# A helical minibinder against a bacterial acetyltransferase

The target is a bacterial acetyltransferase, an enzyme of the kind that transfers an acetyl group to a substrate. The site addressed here combines one face of a helix, a short glycine-containing loop and the neighbouring strands.

Target sequence: MLQLVVPSEQYLPSYAAALRRGWSPNNERGAAAALEELAQIETDPAAFVASLDDMDGRGAPVKMPDGSMVPRLPGFRRWMWDGEVVGSIGFRWKRGTVELPPYCLGHIGYSVAPWMRRRGHATSALLSMLDEARRLGLPYVEITADVDNLPSQKVILAAGGALHERFDKPPQFGGKPCLRFRIALAS

The 65-residue starting binder: SEEDKDAEKDNREDVKSIAFTIKQIEEYREAGLLDPEQEGLLLASIARLIKRIIRNIIGIIRRNQ

Here is the predicted structure of the unmutated complex.
């Protein structure tokens, strides 16, 4: 049964193995981000794990696909665990508002290892993360999926998402057309 | 009331979301990308929005009795 686990050194060997096998937790930067994380794990595994929970947004700026840097938002990451790490899901927001800066595509982003896809892991992880988001008091969360990413759209819709708008990504992401979904959290 | 104004704003957003969803169904159908599972999920999303709109309207009516 899939569980979201808090990143820790206990799970880190499995996480690193998934990265080495070709998975990346960063949908926008892909393999470059995976290689950077492997280097960070090799240098200081405890510091790497600690950096994934940044509830005050005080960590290093975030590198965009075009190489530019943007401020880090408060946020945290969870690992998808099913006897091994099979993916990652992250949450980010600005405290006190549901609004996101233009360089942030959504509150939630996730990636499932390619060899573990089509097993319901993304849906299970998303539902679990929505419970964490409710505890933060947000009225809804936003998730973006590319127009041609039908599997991700199905996951979001199955979790109760509704299409809010269609837009082109900001220049930092290359302008690709995408869909913004909202998932209501207040009942 | 503030609750009534918030509910009306939410309904306006939900009506827009329904319109976008209908348009997206049509675009996927024309492109040959609309499989039955995806269609069902999009229609279920519309149904949820309609239900929420009706709930908000009932709430407004009850608060003004």
């Amino acid at each position: 049964m899939l569980q979201l686990v808090v990143p820790s050194e206990q799970y880190l060997p499995s996480y690193a193995a998934a990265l080495r096998r070709g998975w990346s937790p960063n949908n926008e930067r892909g393999a470059a981000a995976a290689l950077e994380e492997l280097a960070q794990i090799e240098t200081d595994p405890a510091a790497f794990v600690a950096s994934l929970d940044d509830m005050d947004g005080r960590g290093a700026p975030v590198k965009m696909p075009d190489g530019s840097m943007v401020p880090r938002l408060p946020g945290f990451r969870r690992w998808m665990w099913d006897g091994e790490v099979v993916g990652s899901i992250g949450f980010r927001w600005k405290r006190g508002t549901v609004e996101l800066p233009p360089y942030c595509l959504g509150h939630i982003g996730y990636s499932v290892a390619p060899w573990m896809r089509r097993r319901g892991h993304a849906t299970s992880a998303l539902l679990s993360m929505l419970d964490e988001a409710r505890r933060l008091g947000l009225p809804y969360v936003e998730i973006t999926a590319d127009v041609d990413n039908l599997p991700s759209q199905k996951v979001i819709l199955a979790a109760g998402g509704a299409l809010h708008e269609r837009f082109d990504k900001p220049p930092q992401f290359g302008g690709k057309p995408c869909l913004r979904f909202r998932i209501a959290l207040a009942s | 009331s503030e609750e009534d104004k918030d509910a009306e704003k939410d309904n306006r957003e939900d009506v827009k979301s329904i319109a976008f969803t209908i348009k997206q169904i049509e675009e996927y159908r024309e492109a040959g990308l609309l499989d039955p599972e995806q269609e069902g999920l999009l229609l279920a999303s519309i149904a949820r929005l309609i239900k929420r709109i009706i709930r908000n309207i009932i709430g407004i009516i009850r608060r003004n009795q």

The target's helix presents L150, Q153, K154, L157 and A158, and the loop at G160 and G161 leads into a strand running from A162 to R166. Target V147 and L179 lie alongside. The binder's first helix lies mainly against the strand, while its connecting loop and second helix cover the target's helix and glycine loop.

All structures and changes in binding described here are computational predictions, not experimental observations. Each mutant is made from, and compared with, the template, meaning the best design so far.

## The loop and the two helical faces

The mutation D35W makes computed binding go down sharply. In the template, D35 sits in the binder's loop and forms a salt bridge with target K154. Tryptophan replaces that small, negatively charged side chain with a bulky, neutral one, and the mutant has no reliable placement on the target. Loss of the charge pair is a plausible cause, although the added bulk may also matter.

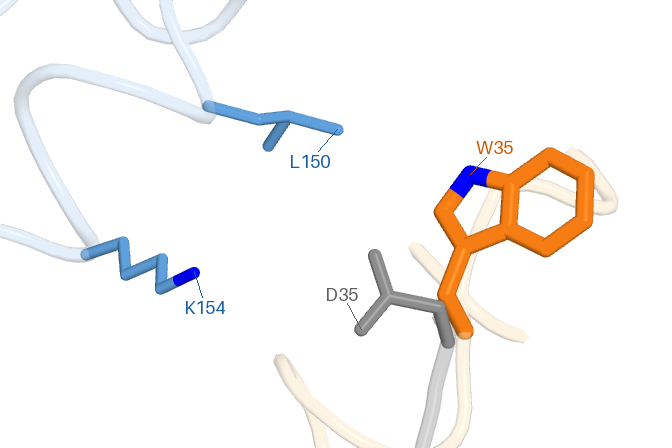
D35W beside target L150 and K154, with the old side chain in gray, the new one in orange and target residues in blue. Only one of the repeated predictions is pictured each time, with dashes for its possible hydrogen bonds; the description keeps to bonds found in a majority of the models.

With T21F, Y28L and S45V together, the design ranks far lower. On the template's first helix, T21 grazes target L163, while Y28 rests on L150 and hydrogen-bonds to Q153 and the backbone of V147. On the second helix, S45 hydrogen-bonds to the backbone of target G161. The mutant loses the hydroxyl group at each position and adds a ring at 21. No dependable bound structure emerges, and the effect cannot be assigned to one mutation.

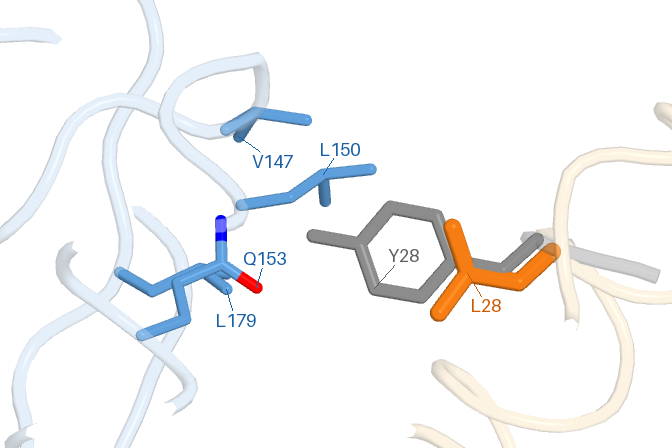
Y28L, overlaid on the template's pose, with target V147, L150, Q153 and L179.

Combining Y28Q with L42F also sends computed binding steeply down. Glutamine can form hydrogen bonds, but it lacks the ring that binder Y28 lays against target L150. Phenylalanine enlarges a second-helix side chain that touches target L157. The mutant's position on the target is too uncertain to show whether either change, or only the pair, is responsible.

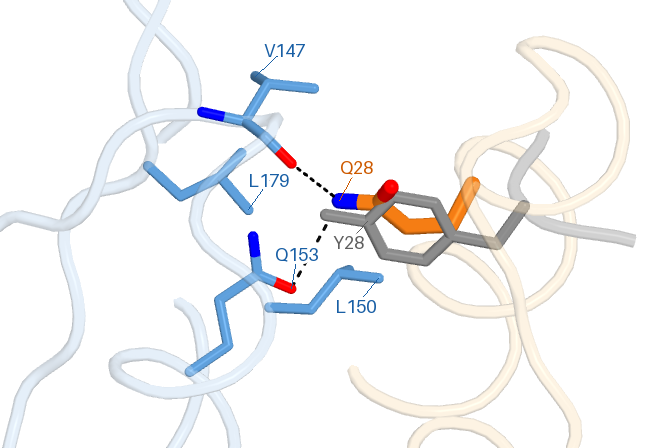
Y28Q among target V147, L150, Q153 and L179.

The triple mutant Q24F, L41S, S45G ranks far below the template. Binder Q24 originally lies against target L163 and L179, and L41 covers K154, L157 and A158 on the target's helix. Serine at 41 removes much of that nonpolar surface. Glycine at 45 has no side chain to offer target G161 and tends to loosen helices, while phenylalanine at 24 needs more room. Any of these could explain why no convincing complex is predicted.

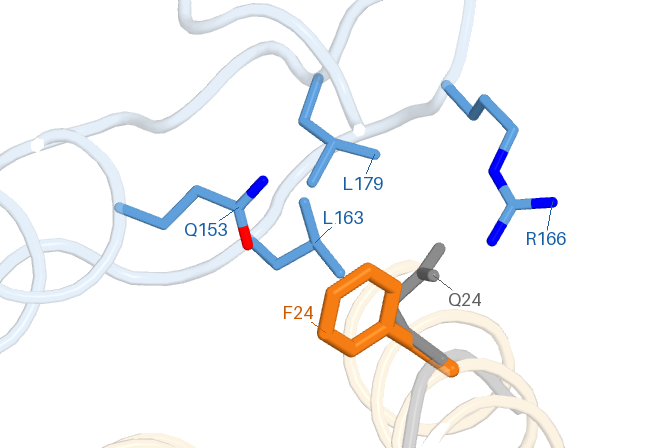
Q24F with target Q153, L163, R166 and L179.

With E37R alone, the modelled interface deteriorates severely. E37, near the beginning of the binder's second helix, lies against target K154 and joins D35 in pairing with its charge. Arginine puts a positive group where a negative one was, and the binder no longer docks in a well-defined way. Together with D35W, this suggests that the target's lysine favors acidic neighbours.

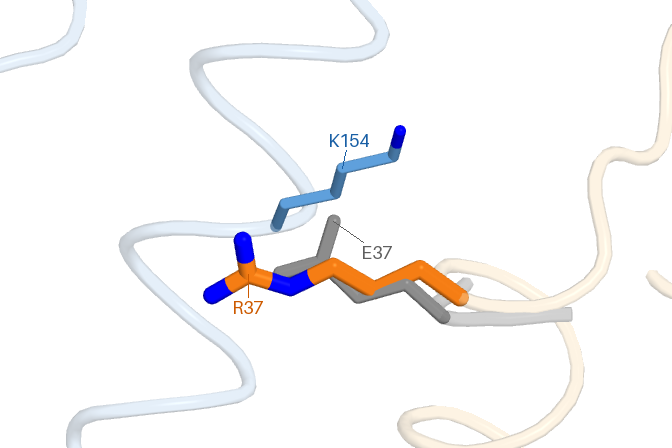
E37R next to target K154.

The single mutation T21M ranks much lower as well. Binder T21 only brushes target L163, so a longer nonpolar side chain might seem a way to extend the contact. Yet the mutant cannot be placed with any certainty. The contacts do not explain this, though there may be too little room for methionine. The starting design remains the template.

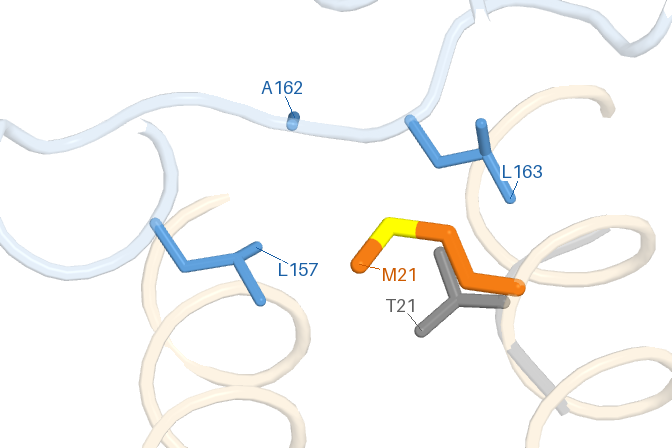
T21M, superimposed on the template's pose, with target L157, A162 and L163.

## Around target Q153 and L163

When Y28E is paired with P36D, computed binding goes up. Binder E28 gives up the tyrosine's hydrogen bonds and only skims target L150 and Q153. Position 36 has no lasting contact with the target as either proline or aspartate, so the contacts do not account for the gain. An aspartate at the start of the second helix may suit the helix dipole, or extra negative charge may suit the region around target K154, but neither mutation is tested alone. Both enter the template.

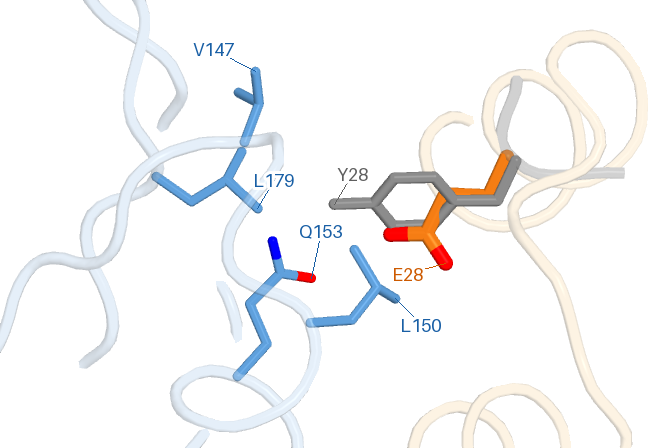
Y28E with target V147, L150, Q153 and L179.

On this background, Q24V improves the modelled interface. Valine keeps the first helix's contact with target L163 but does not reach L179 as glutamine did. Its neighbours gain contacts: binder F20 now meets target R166, and T21 settles against L163. A reasonable inference is that a compact, nonpolar side chain suits the leucine and lets the helix sit closer to the strand. The earlier mutant containing the bulky Q24F is consistent with this reading. V24 is carried forward.

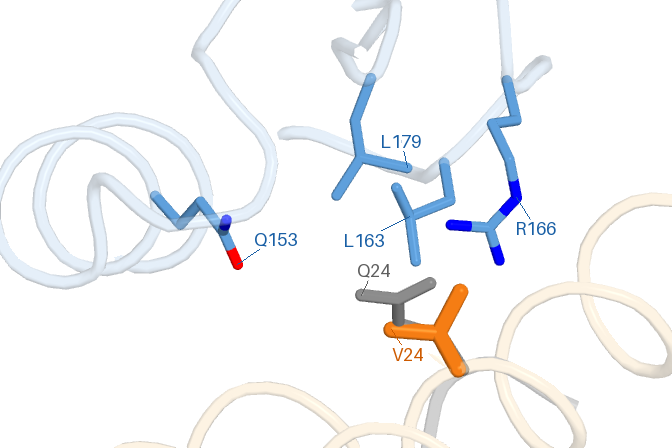
Q24V with target Q153, L163, R166 and L179.

Q38L leaves computed binding essentially unchanged. In the current template, Q38 on the second helix touches target L150 and K154 and hydrogen-bonds to Q153. Leucine retains only the contact with K154. The hydrogen bond therefore seems to add little net benefit here, perhaps because a polar group must shed water to form it. The template keeps Q38.

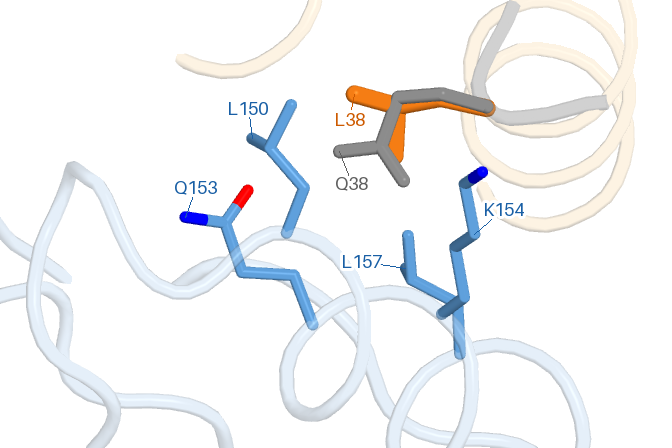
Q38L facing target L150, Q153, K154 and L157.

Q38L combined with L42F likewise ranks about level with the template. Here L38 lies against target L150, Q153 and K154, and F42 keeps the contact with L157 while reaching F181. Binder V24 also picks up target L179, and binder L33 picks up D148. A broader set of contacts thus need not raise the ranking. Phenylalanine is tolerated at 42 in this setting, but neither mutation is retained.

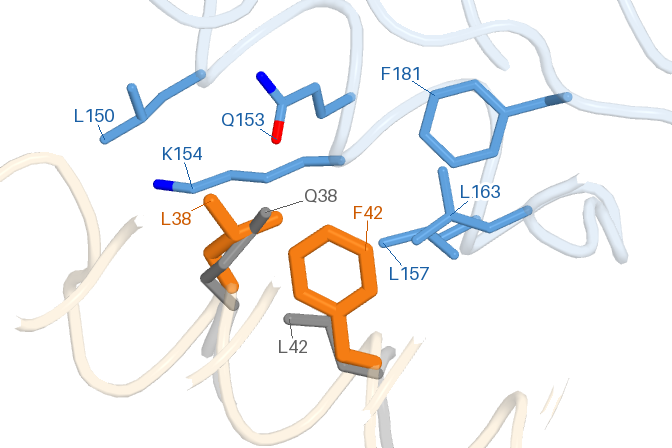
Q38L and L42F with target L150, Q153, K154, L157, L163 and F181.

## The backbone contacts and the rim

Introducing L33P and R48P makes the modelled interface deteriorate badly. Binder L33, in the loop, rests on target L150. R48, on the second helix, lies over target G160 and hydrogen-bonds to the backbone of L157 and G161. Arginine suits such a place because the end of a helix exposes carbonyl oxygens. Proline cannot donate these bonds and usually disrupts a helix from within. No trustworthy binding mode remains, although the loop mutation may share responsibility.

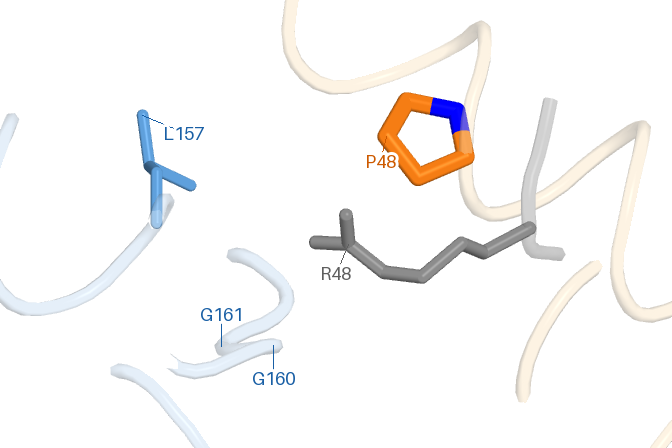
R48P beside target L157, G160 and G161.

The mutant carrying T21L and E37Y ranks far lower. Binder T21 is by now in steady contact with target L163, and E37 still forms its salt bridge with K154. The mutant enlarges the former and neutralizes the latter, and its bound arrangement is unresolved. Both changes echo earlier single mutations, T21M and E37R, so either could be costly.

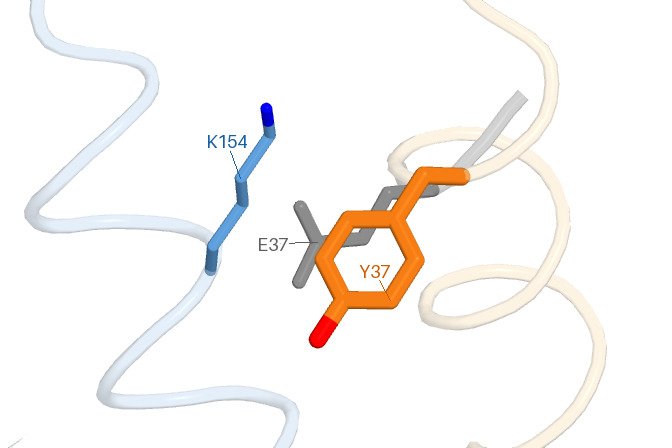
E37Y, laid onto the template's pose, with target K154.

With E13R, E28D and R48H, computed binding goes down by a wide margin. The binder adopts a different pose. On its first helix, R13 lies against target H164 and hydrogen-bonds to its backbone, where E13 made only glancing contact. D28 leaves the vicinity of target L150 and Q153 to form a salt bridge with K154. Meanwhile H48 holds none of the arginine's contacts with L157, G160 and G161. The new polar contacts apparently do not compensate for the shift, whose cause is not isolated.

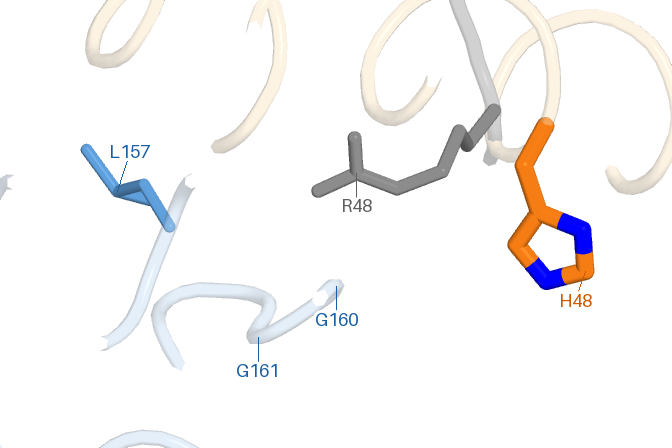
R48H with target L157, G160 and G161.

D10Q and A47E together make no appreciable difference to the ranking. Position 10 is on the binder's first helix and 47 on its second, and neither engages the target consistently before or after mutation. This probably explains why the changes in charge are tolerated. The template stays as it is.

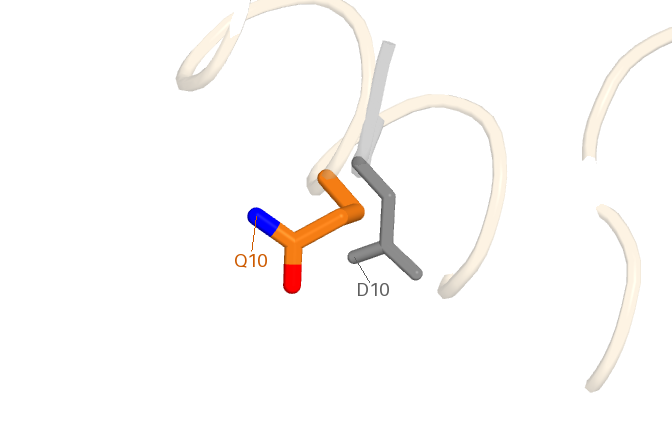
D10Q, with no target residue near enough to be drawn.

For D35Y with Q38P, the modelled interface deteriorates greatly. Tyrosine removes the loop's negative charge beside target K154, as tryptophan did before. Proline removes the amide that bonds to target Q153 and constrains the first turn of the second helix. The prediction yields no credible complex. Since Q38L was tolerated, the lost salt bridge or the proline's backbone geometry is a likelier cause than the lost hydrogen bond.

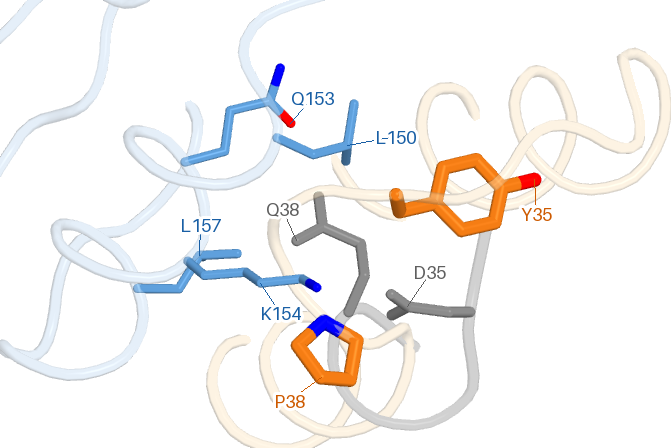
Q38P and D35Y, overlaid on the template's pose, with target L150, Q153, K154 and L157.

The combination of S17A, E37W and L49P ranks much lower than the template. Binder S17 hydrogen-bonds to the backbone of target L163, E37 pairs with K154, and L49 rests on A162. The mutations remove the hydroxyl, remove the charge and put proline inside the second helix. With so much altered and no reliable structure to inspect, their contributions cannot be separated.

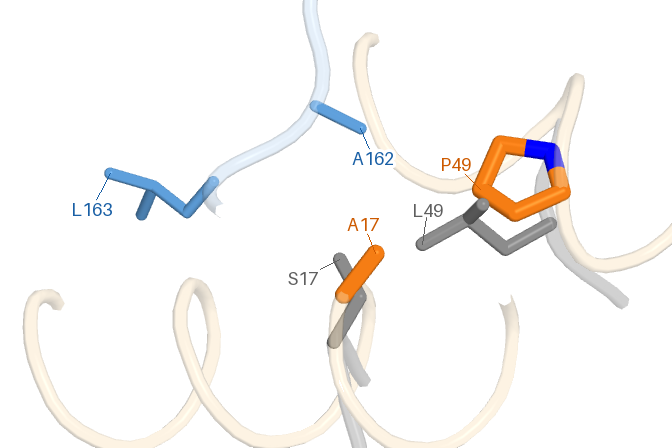
S17A and L49P, superimposed on the template's pose, with target A162 and L163.

## The aromatic positions and their neighbours

With D6A, E28Y and Q38L, computed binding goes up. The restored binder Y28 lies against target L150 and Q153 and hydrogen-bonds to Q153, where glutamate made only light contact. L38 gives up glutamine's contacts with L150 and Q153 but stays against K154. Position 6, on the first helix, has no steady target contact in either form. Because Q38L alone was neutral, the tyrosine is a plausible contributor, but alanine may stabilize the helix, or the mutations may act together. All three enter the template.

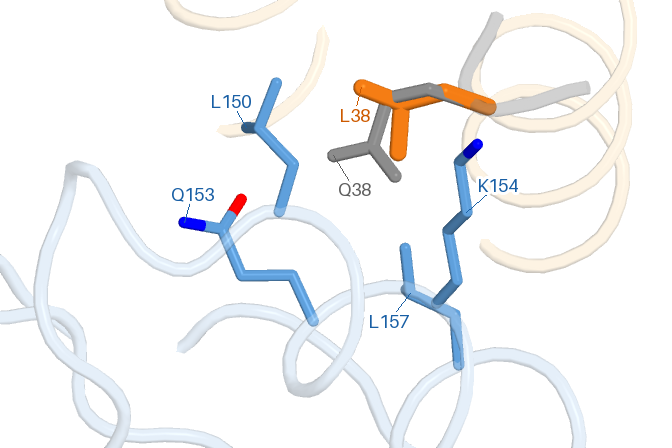
Q38L with target L150, Q153, K154 and L157.

F20L with Y28F ranks about the same as this template. Binder F20 spreads across target L163, H164, E165, R166 and L179, whereas leucine reaches only L163 and E165. F28 loses the hydrogen bond to target Q153 but keeps its ring against L150 and Q153 and also touches V147. Nonpolar contact may be sufficient at both positions, or a gain at one may offset a loss at the other. Neither mutation is kept.

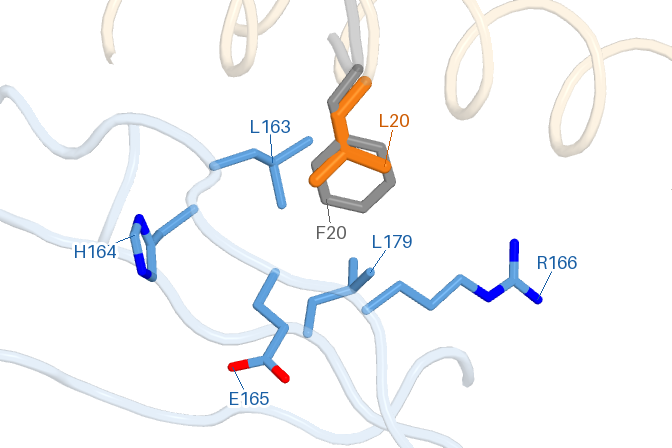
F20L against target L163, H164, E165, R166 and L179.

## The interface as a whole

The best design carries D6A, Q24V, P36D and Q38L relative to the start, with position 28 back to tyrosine. It ranks far higher than the starting binder, and its interface is predicted with confidence.

Final sequence: SEEDKAAEKDNREDVKSIAFTIKVIEEYREAGLLDDELEGLLLASIARLIKRIIRNIIGIIRRNQ

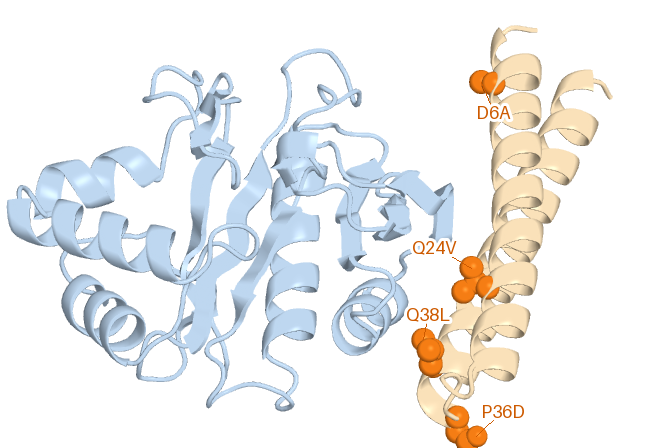
The final complex, with the target in pale blue, the binder in pale orange and side chains that differ from the start as orange spheres.

The predictions favor a binder that meets target K154 with acidic side chains at 35 and 37. Against target L163 they favor compact residues, threonine at 21 and valine at 24. These preferences have the clearest support, because each rests on a single mutation.

The remaining preferences are inferred largely from contacts and combined mutations. Binder S17, S45 and R48 supply hydrogen bonds to the target's backbone at L163, G161 and L157. Leucines at 33, 41, 42 and 49 cover nonpolar surface on the target's helix and at A162, and binder E27, which is never varied, pairs with R166. F20 and Y28 provide broad packing, though leucine and phenylalanine together serve about as well. Position 38 accepts glutamine or leucine, and 42 can accept phenylalanine alongside L38.

The changes to avoid, according to the predictions, are replacing the acids beside target K154, enlarging position 21, and combinations that strip the backbone hydrogen bonds, shrink L41 or introduce proline at contact positions in the loop and second helix.